# Designing a minibinder for a Salinimicrobium response regulator receiver domain-containing protein

Target sequence: MNTDVVIIDDDAVVLFLHKILVEKSPLSSALFCFDNGNDAYSYLCNRTTNEPLLVLLDINMPGMSGWDLLDKISQEQCDNNVWVVMVTSSINSSDKERAAKYSRVIEYLEKPLSKEACETLHSRVQHLLHS

Starting binder sequence: MIEEMKFRTKDGIPFSIILDEERGELEARMPKSKDVEALVKLARELVMLMKSLETKRLKIIVEDEDTKETFEYDEDEDEEEFIEKFRKEVEEEQ

A model of the two together, with the target as the first chain:
């Protein structure tokens, strides 16, 4: 099964790392990278494919934060097959509890992601596609 | 062959990366800059990148039209010692 992946992170080095890890994994059939929330949101609003979508979303970005974008995704009448992984430089319980309140959020992870994290996410998405 | 990939930091510093997976080598090029803290921040991120990709060596090249300085970091070296050396050398270029 094919899943599109969007990576959103304003840190160029992190964005590059996650791009390489996702490209080497079975996680995605198409990969899109954005260094800001506004460009990412424009892509999401203009998306013409019905492929399932996984969004790897950095929490702390200037301008439109990861939370701001998550709120917009949650409010829009987008595809039902949009899932979000929240990604942070530092885990904390308050943000974890906040992320858990969004039904589209399937994971809350610390960056940088690992090869193992990408493999785990692949298994999660495959399970969700069968449910 | 491995292609040079070009980026820009949040601080506006352009840099490029060459990844040689077979040799386990990561090479980055960045300009000389008076913003020493921005260069140091980038160097720290490149060390993180090297470790996350499980490469063995990092080479950072700081250059302008006339000069270049090369810094090498090996997976067995102390990161903070490397960063302090890097900071001192790039400060001297002021």
């Amino acid at each position: 099964m094919n899943t599109d992946v969007v990576i959103i992170d304003d840190d160029a080095v992190v964005l590059f790392l996650h791009k390489i890890l996702v490209e080497k994994s079975p996680l995605s059939s198409a990969l899109f990278c954005f260094d800001n929330g506004n460009d990412a949101y424009s892509y999401l609003c203009n998306r013409t494919t019905n492929e399932p979508l996984l969004v790897l979303l950095d929490i702390n970005m200037p301008g439109m934060s990861g939370w701001d974008l998550l709120d917009k995704i949650s409010q829009e009448q987008c595809d039902n097959n949009v899932w979000v992984v929240m990604v942070t430089s530092s885990i904390n319980s308050s943000d974890k509890e906040r992320a858990a309140k969004y039904s589209r959020v399937i994971e809350y992870l610390e960056k940088p992601l690992s090869k193992e994290a990408c493999e785990t996410l692949h298994s999660r998405v495959q399970h969700l596609l069968h449910s | 062959m491995i292609e040079e990939m070009k980026f820009r930091t949040k601080d506006g510093i352009p840099f490029s990366i060459i990844l040689d997976e077979e040799r386990g080598e990561l090479e980055a090029r960045m300009p000389k800059s008076k913003d020493v803290e921005a260069l140091v921040k980038l160097a720290r991120e490149l060390v993180m990148l090297m470790k996350s990709l499980e490469t063995k060596r990092l080479k950072i090249i700081v250059e302008d039209e006339d000069t270049k300085e090369t810094f090498e970091y090996d997976e067995d070296e102390d990161e903070e010692e490397f960063i302090e050396k890097f900071r001192k050398e790039v400060e001297e270029e002021q």

All structures and binding outcomes here are computational predictions, not experimental observations.

## Variant 1

Does Glu21→Gln + Leu49→Trp in the binder improve binding, or is it a liability?

Prediction: It's a major liability, and the starting design remains the parent. Binder loop residue Glu21 forms a salt bridge with target Lys24, while helix residue Leu49 rests against target Val13, Phe16 and Leu17. The variant cannot be placed reliably, so lost charge and excess bulk are only possible explanations.

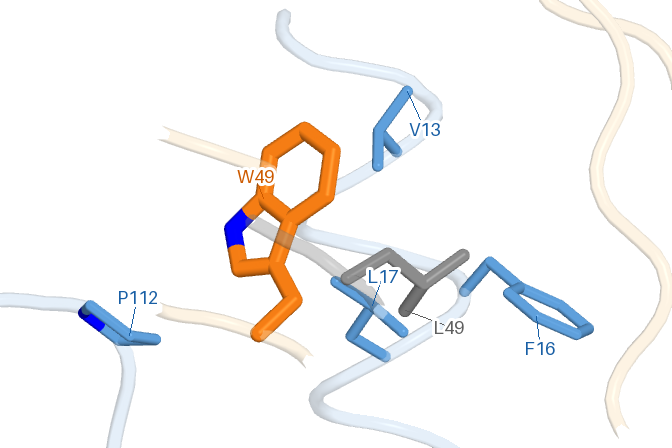
Leu49→Trp beside target Val13, Phe16, Leu17 and Pro112, with the old side chain gray, the new one orange and target residues blue. These views use one predicted model apiece and draw its polar contacts as dashes; the discussion ignores those that don't recur across predictions.

## Variant 2

Would Met5→Phe + Arg8→Leu + Ile17→Val + Glu45→Val be a gain or a loss for binding?

Prediction: A loss. The binder shifts, and its first-strand position 5 gives up contact with target Phe16, while Leu8 makes no lasting contact. Binder Val17 and Val45 keep their predecessors' partners, but Leu49 loses target Val13. Thinner hydrophobic packing may be the cost.

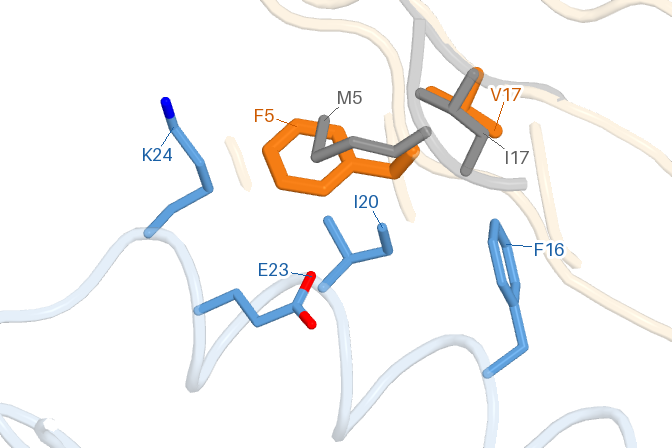
Met5→Phe and Ile17→Val near target Phe16 and Ile20, with the old binder overlaid on the new pose.

## Variant 3

Is complex formation favoured or disfavoured by Met48→Tyr + Leu49→Ile?

Prediction: Strongly disfavoured. On the binder's helix, position 48 still meets target Pro112, and position 49 still meets target Val13, Phe16 and Leu17. These unchanged partners do not explain the result.

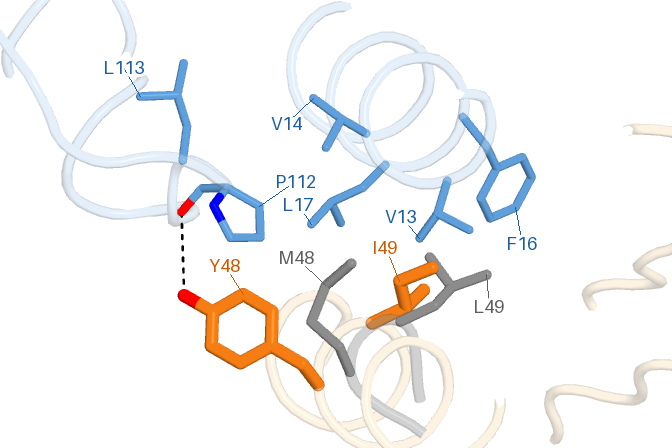
Met48→Tyr and Leu49→Ile near target Val13, Phe16, Leu17 and Pro112.

## Variant 4

Does Phe7→Arg + Leu53→Trp help or harm binding?

Prediction: It harms binding greatly. Binder strand position 7 keeps target Ala12 but loses Phe16. On the binder's helix, Trp53 extends beyond leucine's partners, target Leu17 and Ile20, to Leu21 and Lys24. The ring may be too bulky despite its wider reach, though neither change is tested alone.

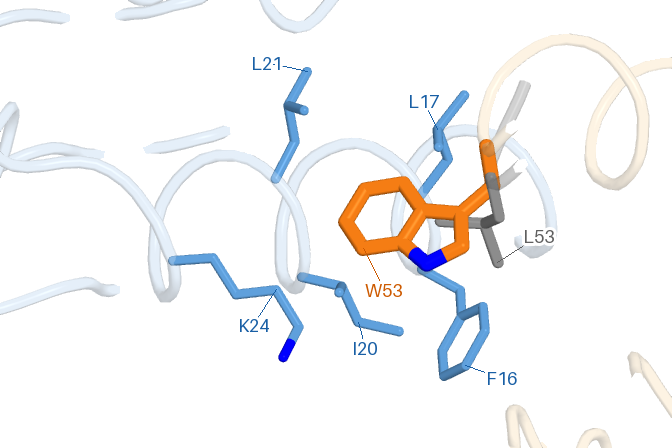
Leu53→Trp beside target Leu17, Ile20, Leu21 and Lys24.

## Variant 5

Does Phe7→Arg + Lys10→Arg improve binding, or is it a liability?

Prediction: It improves binding, and this variant becomes the parent. Binder Arg7 again keeps only target Ala12. In the binder's loop, Arg10 retains lysine's salt bridge to target Asp10, adds one to Asp58 and hydrogen-bonds to the Asn60 backbone, although it nears positive Lys111. Arginine's broad charged tip plausibly suits this acidic patch.

Binder Glu3 also gains contacts with target Phe16, Lys19 and Ile20. Since Arg7 appears here too, Trp53 becomes the likelier liability in variant 4.

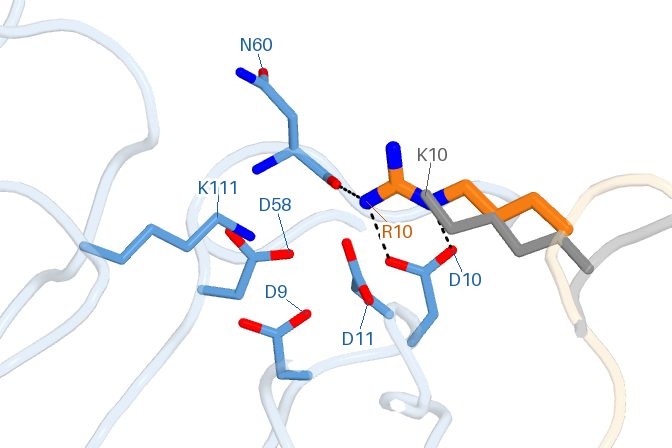
Lys10→Arg among target Asp10, Asp58, Asn60 and Lys111.

## Variant 6

Would Glu3→Val + Arg10→Tyr be a gain or a loss for binding?

Prediction: A large loss. On the binder's first strand, short Val3 keeps target Phe16 but loses Ile20 and the salt bridge to Lys19. Binder Tyr10 gives up arginine's polar bonds and only grazes target Asp11 and Val13. A new salt bridge from binder Arg8 to target Asp35 apparently cannot compensate.

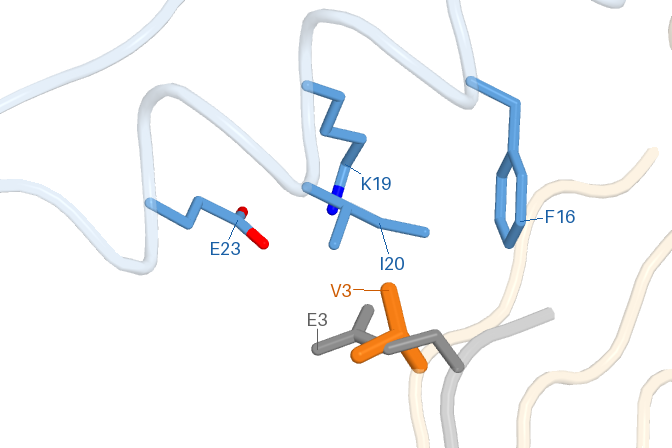
Glu3→Val near target Phe16, Lys19, Ile20 and Glu23.

## Variant 7

Is complex formation favoured or disfavoured by Glu3→Phe + Ile17→Gln + Ile18→Val + Glu45→Lys?

Prediction: Favoured, and all four changes pass into the new parent. Binder Phe3 gives up the salt bridge to target Lys19 but lies across Phe16, Ile20, Glu23 and Lys24, with no negative charge left to repel Glu23. On the binder's second strand, Gln17 keeps target Phe16, adds Val13 and hydrogen-bonds to the Ala12 backbone, while Val18 hardly participates.

On the binder's helix, Lys45 replaces a like-charge encounter with target Asp11 by a salt bridge. Better charge matching and broader packing may both contribute, but no change is isolated.

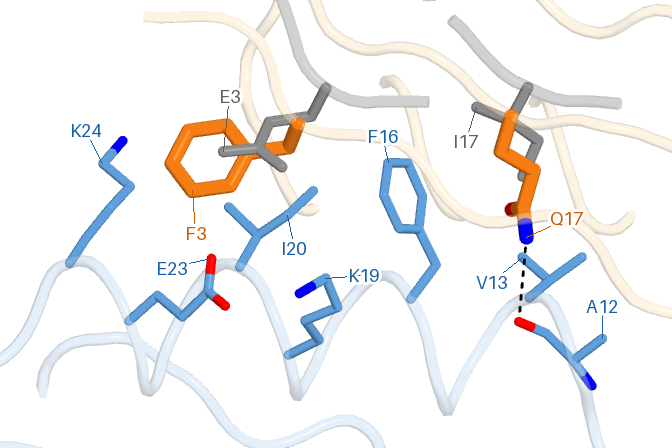
Glu3→Phe and Ile17→Gln near target Ala12, Val13, Phe16, Ile20, Glu23 and Lys24.

## Variant 8

Does Leu46→Gln + Met48→Asp help or harm binding?

Prediction: It harms binding. Binder helix position 46 only skims target Val13 either way. Binder Met48 lightly touches target Val13, Val14, Leu17 and Pro112, whereas short, charged Asp48 stays clear of this nonpolar patch, probably a poor match for it. Binder Arg10 and Gln17 also lose their hydrogen bonds to the target's backbone.

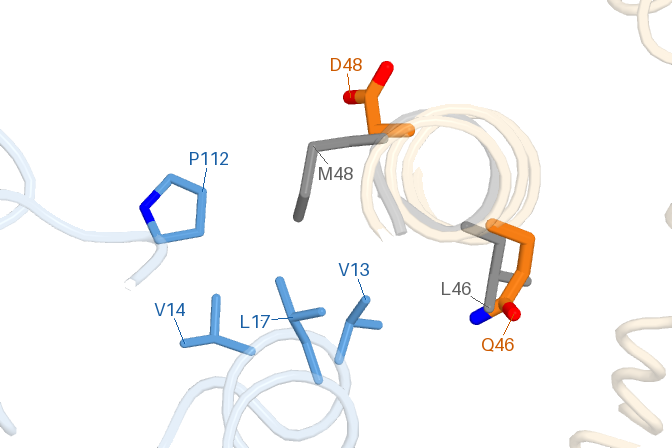
Leu46→Gln and Met48→Asp near target Val13, Val14, Leu17 and Pro112.

## Variant 9

Does Phe3→Leu + Glu4→Lys + Arg7→Val + Leu26→Val improve binding, or is it a liability?

Prediction: It's a serious liability. Binder Leu3 keeps target Phe16 and Ile20 but misses Glu23 and Lys24. Binder Val7 cannot form the salt bridge that Arg7 makes to target Asp35 in this parent. Binder strand positions 4 and 26 have little contact to lose, so the smaller side chains at 3 and 7 are likelier causes.

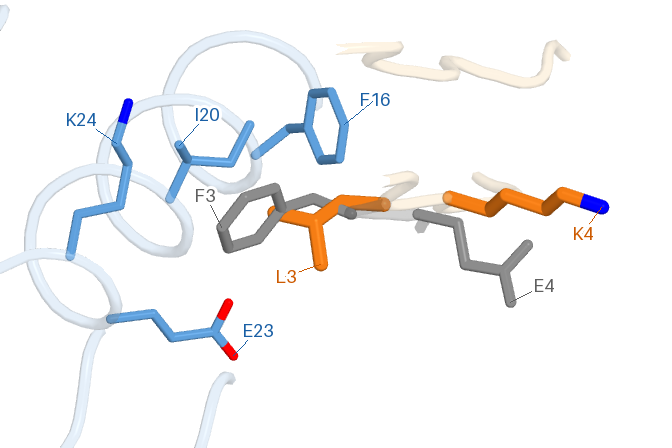
Phe3→Leu and Glu4→Lys near target Phe16, Ile20, Glu23 and Lys24.

## Variant 10

Would Glu4→Trp + Lys45→Trp be a gain or a loss for binding?

Prediction: A large loss, with no dependable model of the complex. In the parent, binder Glu4 is peripheral, whereas Lys45 lies against target Val13 and pairs with Asp11. Tryptophan cannot supply that charge, which may matter.

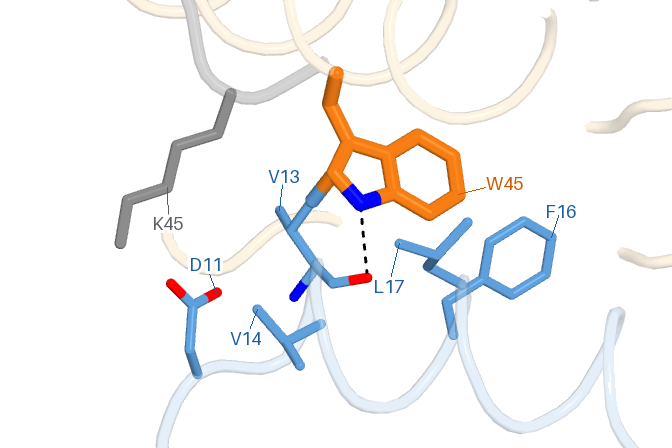
Lys45→Trp near target Asp11, Val13 and Val14.

## Variant 11

Is complex formation favoured or disfavoured by Arg7→Lys + Arg10→Pro?

Prediction: Disfavoured. Binder Lys7 preserves the contact with target Ala12 and the salt bridge to Asp35. Binder Pro10 loses the links to target Asp10 and Asn60, and binder Leu19 slips off target Phe16. Proline's rigid backbone may distort the loop, so lost charge need not be the cause.

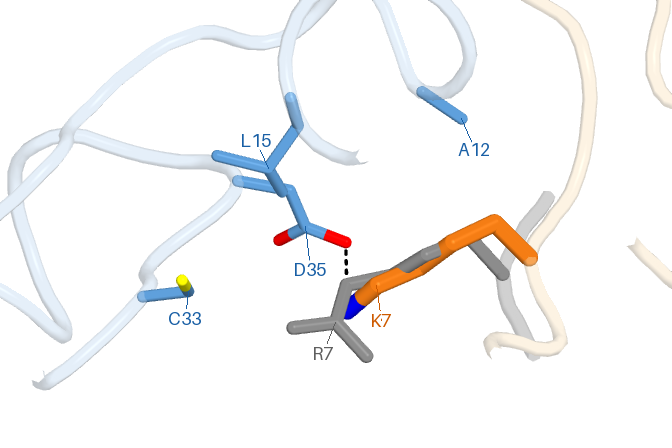
Arg7→Lys near target Ala12, Leu15, Cys33 and Asp35.

## Variant 12

Does Leu19→Lys + Lys45→Asn help or harm binding?

Prediction: It harms binding severely, and the binder's placement becomes uncertain. In the parent, Leu19 on the second strand covers target Phe16 and Ile20. Lysine would bring charge to that greasy surface, while neutral Asn45 cannot form a salt bridge to target Asp11. Either could be responsible.

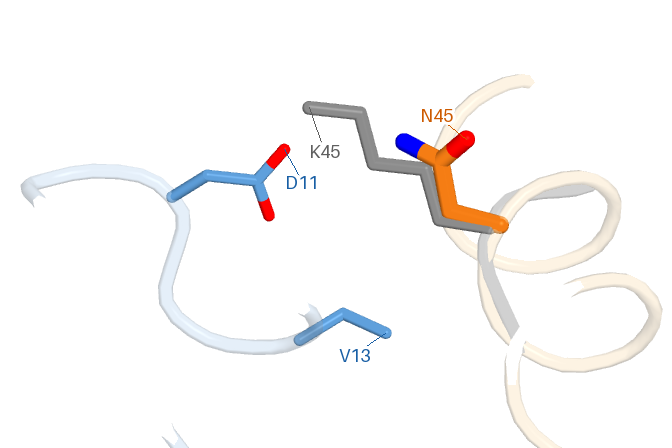
Lys45→Asn near target Asp11 and Val13, with the variant overlaid on the parent's pose.

## Variant 13

Does Met48→Trp + Glu65→Gly improve binding, or is it a liability?

Prediction: It improves binding, making this variant the parent. Where methionine only brushes target Val13, Val14, Leu17 and Pro112, binder Trp48 settles against them. Binder loop position 65 stays off the target, so the large ring covering a nonpolar patch is the likelier cause, although it is not tested alone. The gain comes despite binder Arg10 losing its hydrogen bond to target Asn60.

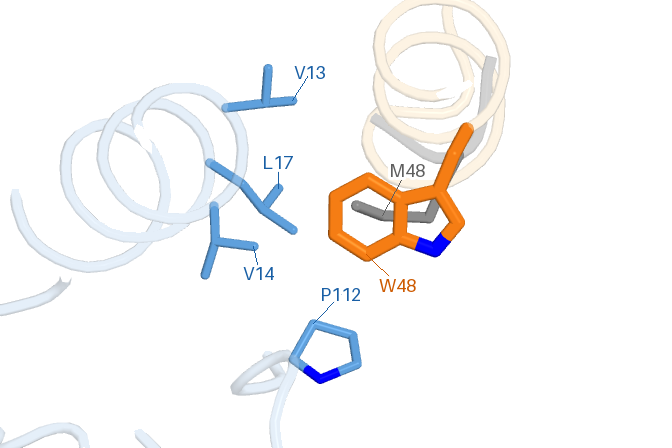
Met48→Trp beside target Val13, Val14, Leu17 and Pro112.

## Variant 14

Would Phe15→Leu + Leu26→Lys be a gain or a loss for binding?

Prediction: A loss. Phe15, on the binder's second strand, covers target Ala12 and Val13, which the smaller leucine scarcely reaches. Binder Gln17 also loses target Val13. Lys26, on the third strand, moves closer to target Phe16 than leucine does, but brings charge to a nonpolar surface. Either change may spoil the fit.

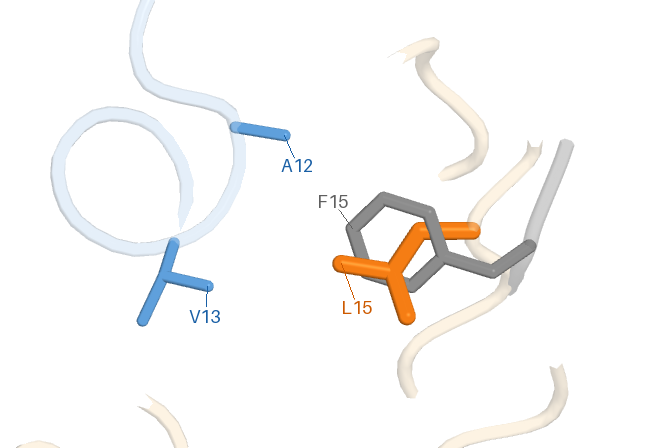
Phe15→Leu beside target Ala12 and Val13.

## Variant 15

Is complex formation favoured or disfavoured by Glu4→Arg + Arg7→Met + Arg10→Lys + Leu26→Phe?

Prediction: Strongly disfavoured. Binder Met7 touches target Ala12, Leu15 and Asp35, but loses arginine's salt bridge to Asp35 and hydrogen bond to the Cys33 backbone. Binder Lys10 still pairs with target Asp10, Arg4 stays peripheral and Phe26 gains contact with target Phe16. The missing polar bonds at position 7 are a plausible, unisolated cause.

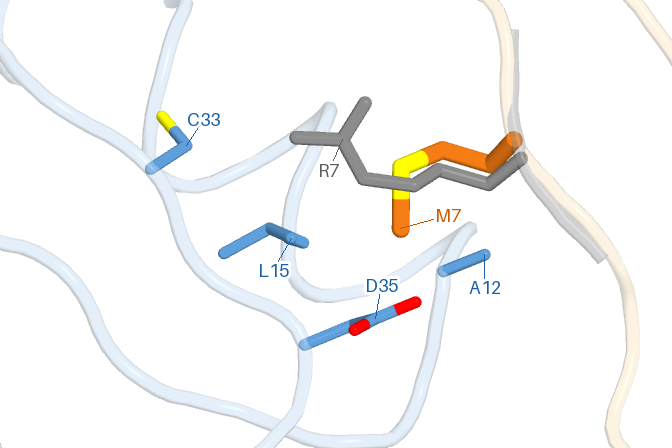
Arg7→Met near target Ala12, Leu15, Cys33 and Asp35.

## Variant 16

Does Arg10→Glu + Phe15→Tyr help or harm binding?

Prediction: It harms binding greatly. Binder Glu10 puts a negative charge beside target Asp10, replacing attraction with likely repulsion. Binder Tyr15 keeps target Ala12 and Val13 and adds a hydrogen bond to the Val13 backbone, though binder Gln17 loses that residue. The charge reversal is the more obvious suspect.

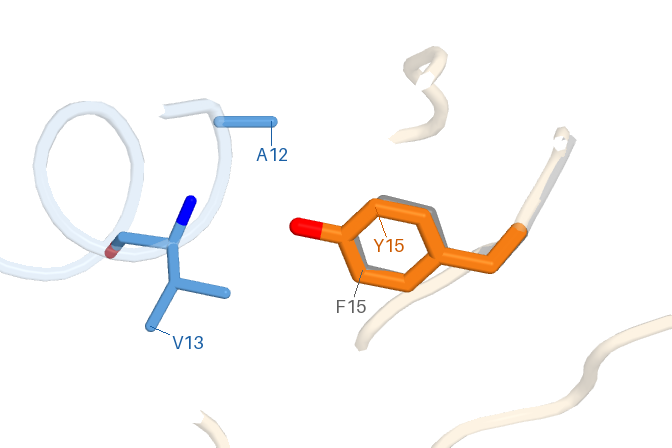
Phe15→Tyr beside target Ala12 and Val13.

## Variant 17

Does Arg10→Ala + Ser52→Asn improve binding, or is it a liability?

Prediction: Neither; it's about neutral, and the parent is kept. Binder Ala10 loses the salt bridge to target Asp10, while helix residue Asn52 touches target Leu17 as serine does. Unless asparagine compensates, that bridge adds little in this parent. This suggests that the losses with Tyr10, Pro10 and Glu10 involve more than a missing bridge.

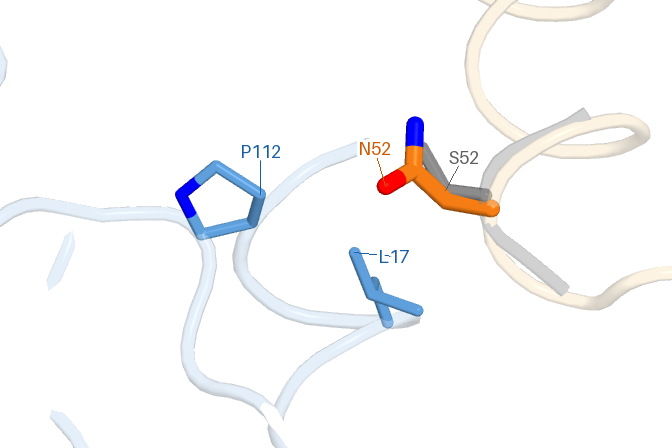
Ser52→Asn near target Leu17 and Pro112.

## Variant 18

Would Phe3→Leu + Lys45→Phe be a gain or a loss for binding?

Prediction: A large loss, and the model cannot settle on a binding position. The changes remove both the binder's ring over target Phe16, Ile20, Glu23 and Lys24 and its charge beside target Asp11. This fits earlier losses at both positions without separating their effects.

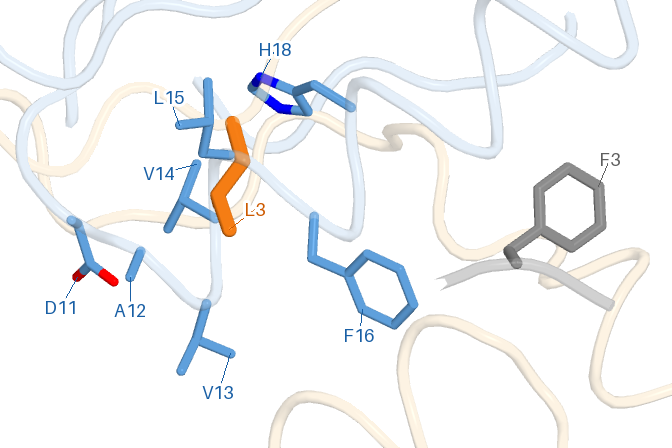
Phe3→Leu with target Asp11, Val13, Leu15 and Phe16, the variant overlaid on the parent's pose.

## The final design and what the target wants

Variant 13 is the best overall, with a confidently modelled interface and far better predicted binding than the start. It carries Glu3→Phe + Phe7→Arg + Lys10→Arg + Ile17→Gln + Ile18→Val + Glu45→Lys + Met48→Trp + Glu65→Gly.

Final binder sequence: MIFEMKRRTRDGIPFSQVLDEERGELEARMPKSKDVEALVKLARKLVWLMKSLETKRLKIIVEDGDTKETFEYDEDEDEEEFIEKFRKEVEEEQ

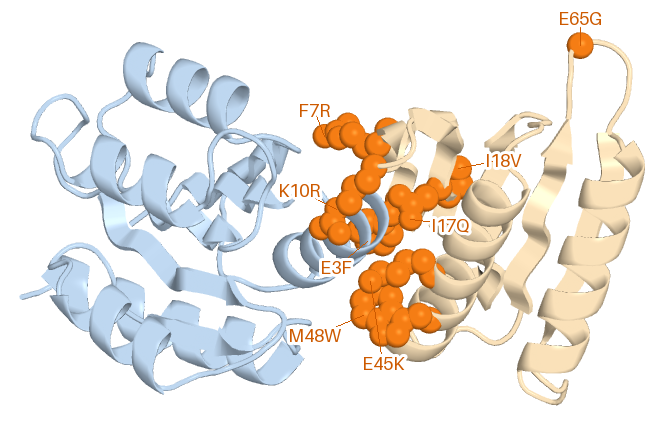
The final complex, with the target pale blue, the binder pale orange and side chains that differ from the start as orange spheres.

The predictions favour broad nonpolar cover for the target helix running from Ala12 to Lys24. The binder's strands supply aromatic Phe3 and Phe15 and hydrophobic Met5 and Leu19, with Gln17 hydrogen-bonding to the target's Ala12 backbone. The binder's helix supplies leucines at 49 and 53 and a large tryptophan at 48, over target Val13, Val14, Leu17 and Pro112.

Around this core, they favour complementary charges: binder Arg7 by target Asp35, binder Lys45 by target Asp11, and binder Glu21 by target Lys24. Binder Arg10 pairs with target Asp10 but appears more dispensable.

They argue against acids at binder positions 10 and 48, smaller side chains at 3 and 15, charge at 19, tryptophan at 49 or 53, and uncharged replacements for Arg7 or Lys45. Because every variant combines changes, each of these preferences remains an inference.